The starting design was an 83-residue minibinder modelled against a sequence from a dienelactone hydrolase family protein. All structures and binding effects described here were computed, and none was measured.

Target sequence: MKNDIEINADPWAYQDGGVQLRGELYRPPTVSNGAAVLVVHEADGIGGNVREHCRRLAKLGYIAAAADMHGEGRVLQGDEMHAALATFRADPAHLRRRVRAALDALCELDGVQANRVAAIGFCFGGMTVLELA

Starting binder sequence: LKKEDLPYDLKEDYDIVIVFFDKDGDAVPVGLYNEDKNEFFTYYDDDDDDEDISIRYEKEDGKNYLVFKFFGDEIKLELDSLN

The two are predicted to dock like this:
Amino acid sequence: MKNDIEINADPWAYQDGGVQLRGELYRPPTVSNGAAVLVVHEADGIGGNVREHCRRLAKLGYIAAAADMHGEGRVLQGDEMHAALATFRADPAHLRRRVRAALDALCELDGVQANRVAAIGFCFGGMTVLELA
Amino acid sequence: LKKEDLPYDLKEDYDIVIVFFDKDGDAVPVGLYNEDKNEFFTYYDDDDDDEDISIRYEKEDGKNYLVFKFFGDEIKLELDSLN
């Protein structure tokens, strides 16, 4: 069974201080509208909610980029997840550098205009994108 | 709009945050949503008449939506699907 609209995630690799970040990039199936949206995941990592929003944005003509805050595309749960969040909360400068690396990488992509970029974050991602404001 | 002008409380998490950037890297506008309190805040630069970007909250038929316009397109996010 195929999707009626073929919006597949492309691997989107970037780095922050030697940490390999494995995000996901969603491109319009038609001509891009020239705008892009950075999407930052909930506490556990890139999951269904973020992916669905990225696909919806791409269907509307945006380049949508799901950031990886945990490294190596990891999806965390339980104590490991809470420890990761606690580390970010204890070091806002680190949180800011991590999300800024994603924003900078998005802005360097072909077809992305830095003056037509937005960032949206869910839960933990919300706290995260506030560091960009 | 500047970061120090936001109602930023480090102990409070927002369920959805949206930030838009101009070509100088300044955030304009910012939208913040807290589901538990059912509160939505927007912050605009008073001097920035950017008609291509807007954010609002809508409630329709028992469903809650974050509606934003980003360069001519209106994007409607159903908030209830986040739970």

The binder's first strand lay alongside a target strand, with binder Asp15, Val17, Val19 and Phe21 forming backbone hydrogen bonds to target Cys123, Gly121, Ala119 and Val117, respectively. The binder's second strand met target Leu130 and Ala133, while its fifth and sixth covered the area around target Tyr62. This design was the first baseline, meaning the best design so far, from which each variant was made and against which it was judged.

The first replacement, F20Y, added a hydroxyl to binder Phe20, a first-strand residue resting against target Ala118. The predicted outcome for engagement of the target was an improvement, and the variant became the baseline. Tyr20 only grazed target Asn115, Val117 and Ala118, but binder Phe21, Pro29 and Phe68 gained contacts with target Ala119, Ala133 and Ala118, respectively, while some others lapsed. The benefit may have come from the interface settling differently.

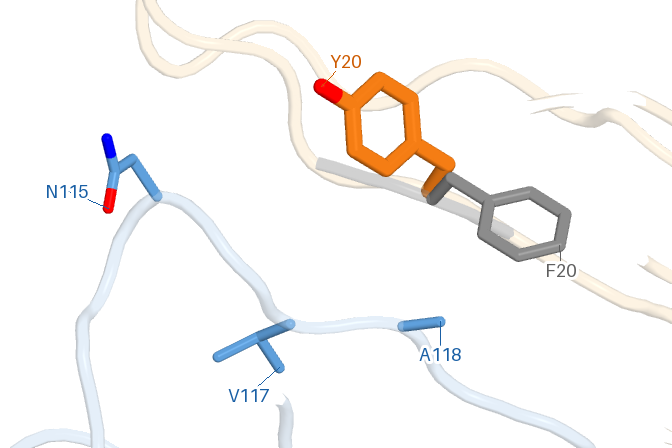
F20Y is shown near target Asn115, Val117 and Ala118, with the old side chain gray, the new one orange and target residues blue. In every panel, a dashed line is a polar contact in that particular model; the description keeps to bonds found in a majority of the models.

I16V shortened binder Ile16, which leaned on target Phe122 from the first strand. Grafting it onto the baseline loosened the predicted grip. Val16 still reached Phe122, but with one carbon fewer it probably covered the ring less fully.

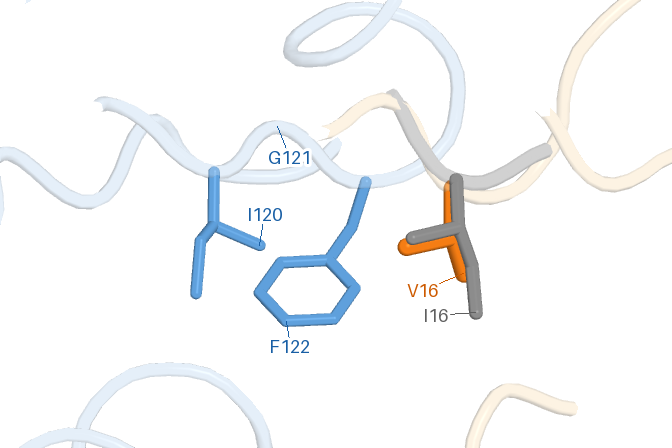
I16V is shown beside target Ile120, Gly121 and Phe122.

I18V made the same trim at binder Ile18, which lay against target Ile120. Modelled in complex, this variant seemed a much weaker binder. It could not be placed reliably, so there were no new contacts to read. Close nonpolar contact between the two isoleucines may have helped keep the paired strands aligned.

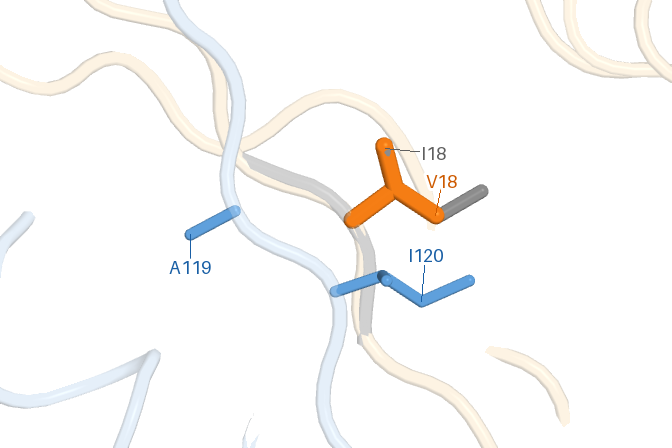
I18V is shown with target Ala119 and Ile120.

V19T swapped a methyl for a hydroxyl at binder Val19, whose side chain touched target Val129. The computed outcome was a large loss of engagement. Thr19 kept that contact and the backbone bond to target Ala119, but binder Leu32 and Phe68 parted from target Leu130 and Ala118. Threonine resembles valine in shape, so the likely cost was placing a polar group in nonpolar surroundings.

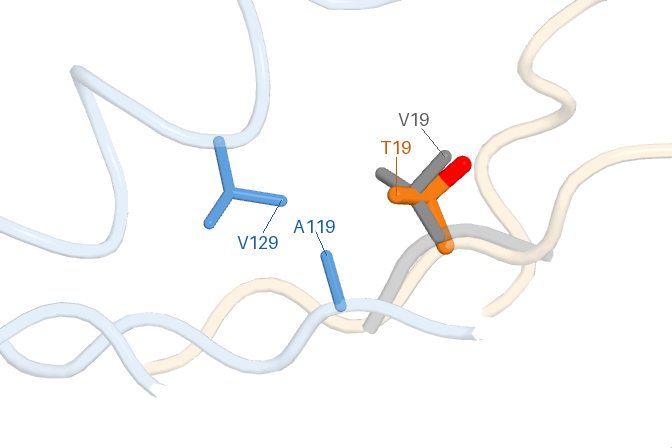
V19T appears alongside target Ala119 and Val129.

F71G removed the side chain of binder Phe71, a loop residue touching target Ala35 and Arg116. The replacement greatly loosened the modelled grip. Gly71 made only a backbone hydrogen bond to Arg116. Losing the ring's surface and making the loop more flexible could both have contributed.

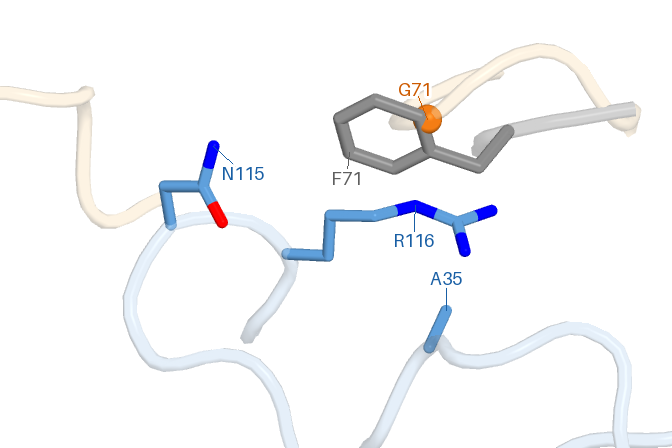
F71G is shown near target Ala35, Asn115 and Arg116.

F71I put a branched aliphatic side chain in place of the same ring, next to target Ala35 and Arg116. This variant was predicted to bind more weakly. Ile71 kept contact with Arg116 but not Ala35. The penalty was milder than with glycine, suggesting that nonpolar bulk did part of the ring's job.

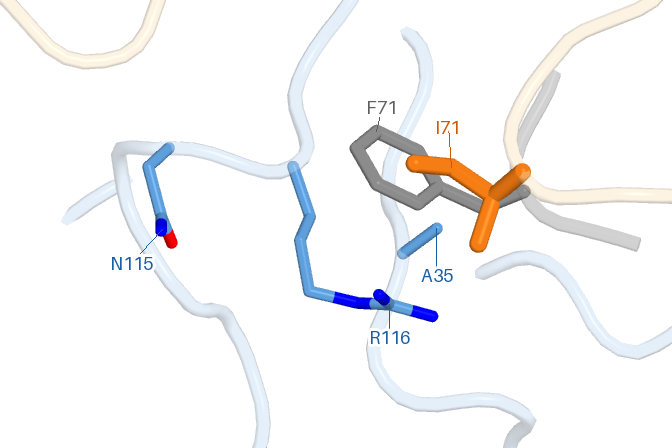
F71I is shown near target Ala35, Asn115 and Arg116.

F68L changed binder Phe68, which reached target Ala118 from the fifth strand. The outcome for predicted binding was a large loss. Leu68 had no lasting contact with the target, probably because it was too short to span the gap to a small alanine.

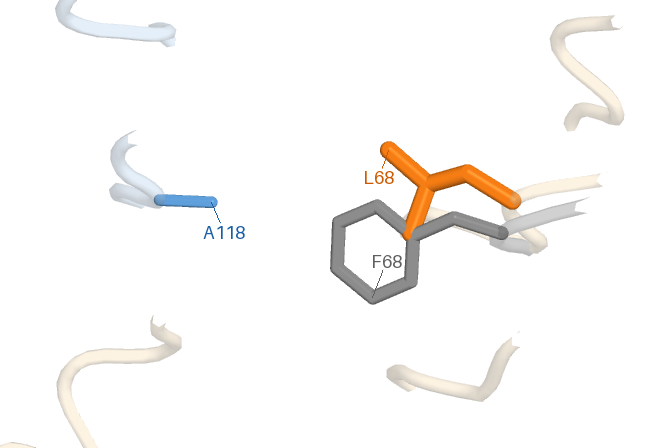
F68L is drawn with target Ala118.

L32F enlarged binder Leu32, a second-strand residue set against target Leu130. Adding it to the baseline weakened the computed hold. Phe32 still met Leu130, while binder Phe70 lost target Val37 and binder Glu78 gained a salt bridge to target Arg56. The bulkier ring may have nudged the binder into a poorer fit despite that new pairing.

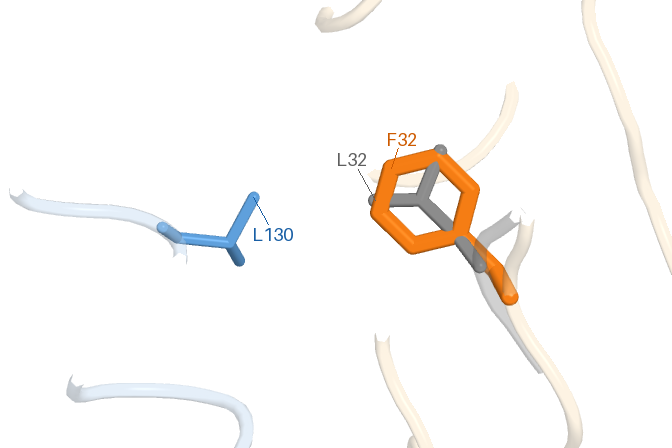
L32F is drawn with target Leu130.

F21Y added a hydroxyl to binder Phe21, which nestled among target Leu103, Val117, Ala118, Ala119 and Leu132. In the model, the variant appeared to bind far more weakly, and no dependable arrangement emerged. This nonpolar pocket probably offered the hydroxyl neither room nor a partner.

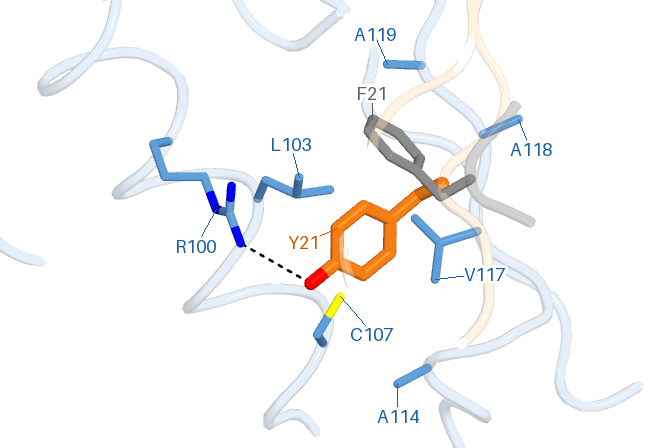
F21Y is shown with target residues including Leu103, Val117, Ala118 and Ala119.

V19A cut back binder Val19, the first-strand neighbour of target Val129. The predicted result was a large drop in engagement, with the binder's position left uncertain. Taken with V19T, this suggested that the site needed both valine's bulk and its nonpolar character.

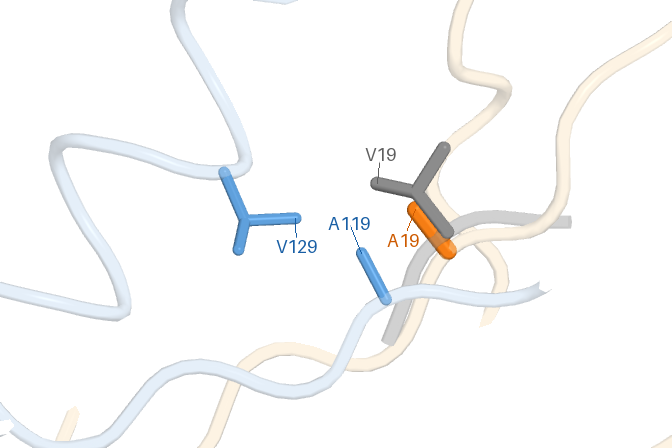
V19A appears alongside target Ala119 and Val129.

Y20V replaced binder Tyr20, which brushed target Asn115, Val117 and Ala118, with a smaller residue common in strands. It loosened the baseline's predicted grip. Val20 skimmed Val117 and Ala118, and the contacts that binder Phe21 and Phe68 had gained with tyrosine disappeared. Tyrosine thus seemed to matter partly through its neighbours.

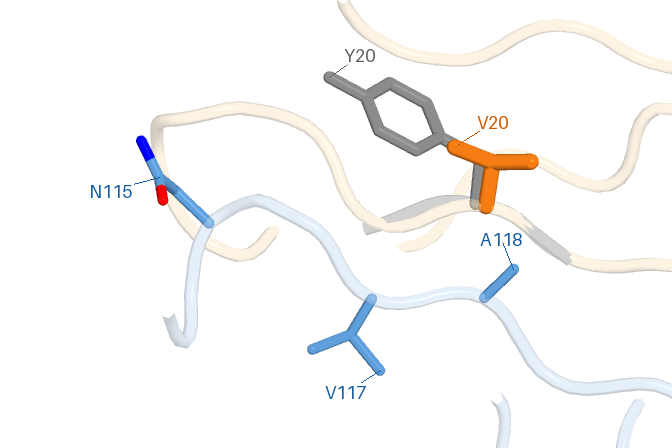
Y20V is shown beside target Asn115, Val117 and Ala118.

F68E introduced a negative charge where binder Phe68 met target Ala118. The modelled variant looked a much weaker binder. Glu68 found no stable partner on the target, and binder Phe70 lost target Arg116 and Val117. As with leucine, the missing ring was a likely cause, and a carboxylate is also poorly suited to a nonpolar patch.

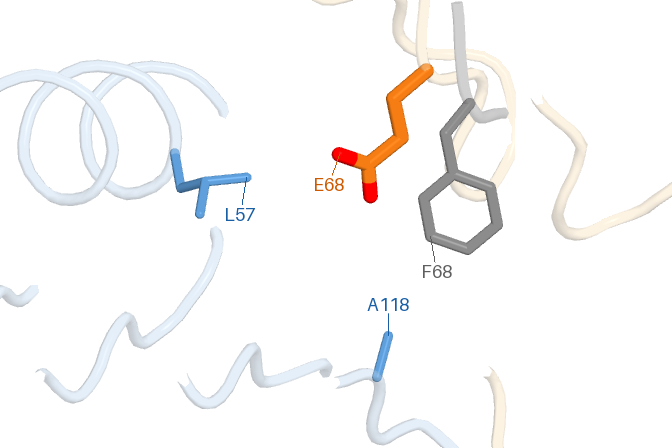
F68E is shown with target Leu57 and Ala118.

E74M removed the charge of binder Glu74, a sixth-strand residue in glancing contact with target Leu60 and Tyr62. The computed effect on engagement was a large loss. Met74 made no persistent target contact, and neighbouring binder Asp73 lost its backbone hydrogen bond to target Tyr62. The contacts did not readily explain so large an effect.

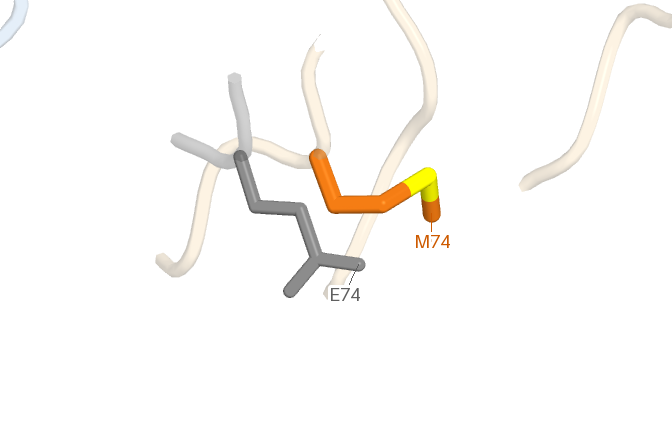
E74M is shown with no target residue close enough to be drawn.

F70E placed a carboxylate at binder Phe70, a fifth-strand residue that touched target Ala35, Val37, Tyr62, Arg116, Val117 and Ala118. Grafting it in sharply weakened the predicted hold and left no trustworthy placement. Any attraction to Arg116 presumably could not repay the loss of a ring from this largely nonpolar hollow.

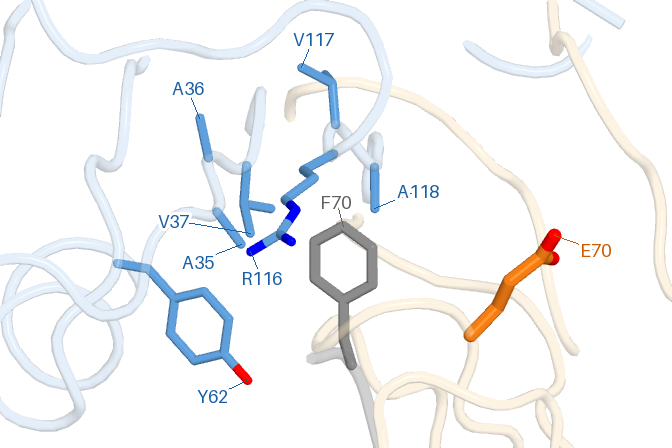
F70E is laid onto the baseline's pose among target residues including Val37, Tyr62, Arg116 and Ala118.

D73K reversed the charge of binder Asp73, a sixth-strand residue that lay against target Leu60 and Tyr62 and bonded to the latter through its backbone. Modelled in complex, the variant seemed a stronger binder, and it became the baseline, with F20Y retained. Lys73 kept the same contacts. Elsewhere, binder Tyr20 gained a hydrogen bond to the backbone of target Asn115, and the backbone of binder Phe71 gained one to target Asn33, although binder Phe70 and Phe71 both left target Ala35. No new salt bridge appeared, so the benefit may have come from a small shift in seating.

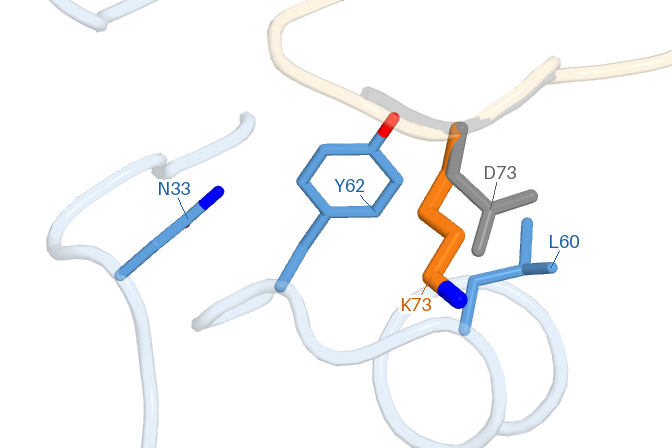
D73K is shown with target Asn33, Leu60 and Tyr62.

Y20F took the hydroxyl off binder Tyr20, now bonded to the backbone of target Asn115. The predicted outcome was a large loss of engagement. Phe20 lacked that bond and only grazed target Val117, while binder Phe68 moved from target Ala118 to Ile120. The hydroxyl probably helped both through its own bond and by positioning nearby residues.

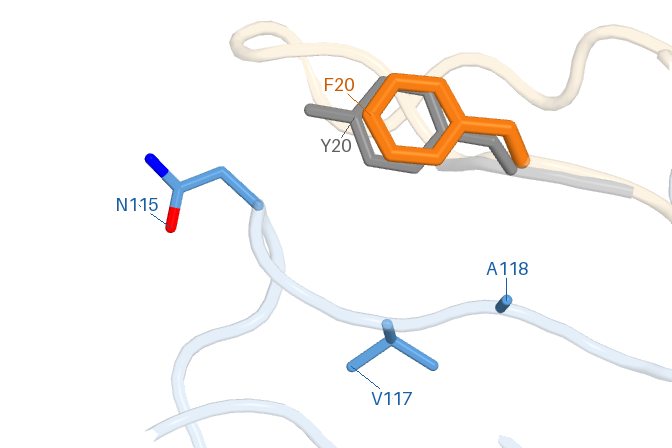
Y20F is shown beside target Asn115, Val117 and Ala118.

V17H put a larger, polar ring at binder Val17, which faced the target helix at Gly126, Val129 and Leu130. It greatly loosened the baseline's computed grip. His17 kept the backbone pairing with target Gly121 and added a hydrogen bond to the backbone of Gly126, but lost Val129. The new bond apparently could not make up for valine's compact nonpolar fit.

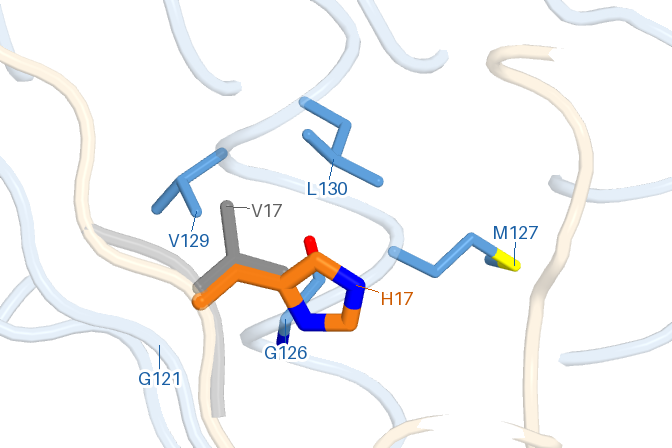
V17H is shown with target residues including Gly121, Gly126, Val129 and Leu130.

The best design overall carried F20Y and D73K. It was predicted to bind far better than the starting design, and its interface was modelled with confidence.

Final binder sequence: LKKEDLPYDLKEDYDIVIVYFDKDGDAVPVGLYNEDKNEFFTYYDDDDDDEDISIRYEKEDGKNYLVFKFFGKEIKLELDSLN

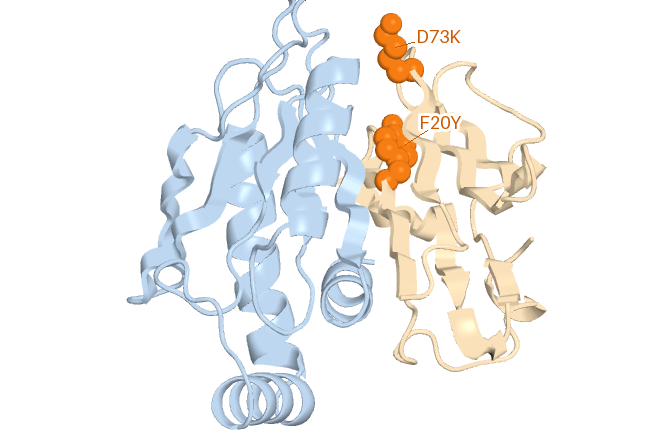
The whole final complex is shown with the target pale blue, the binder pale orange and the side chains introduced by F20Y and D73K as orange spheres.

For this target, the predictions favored a binder strand paired with the backbone from target Val117 to Cys123 and carrying closely fitted nonpolar side chains: isoleucine at binder positions 16 and 18, valine at 17 and 19, and phenylalanine at 21. Around it, they favored the rings of binder Phe68, Phe70 and Phe71, leucine over phenylalanine at 32, a tyrosine at 20 able to reach target Asn115, lysine over aspartate at 73, and glutamate over methionine at 74. The changes to avoid were shrinking the nonpolar contact residues and placing hydroxyls, polar rings or charges against the target's nonpolar patches.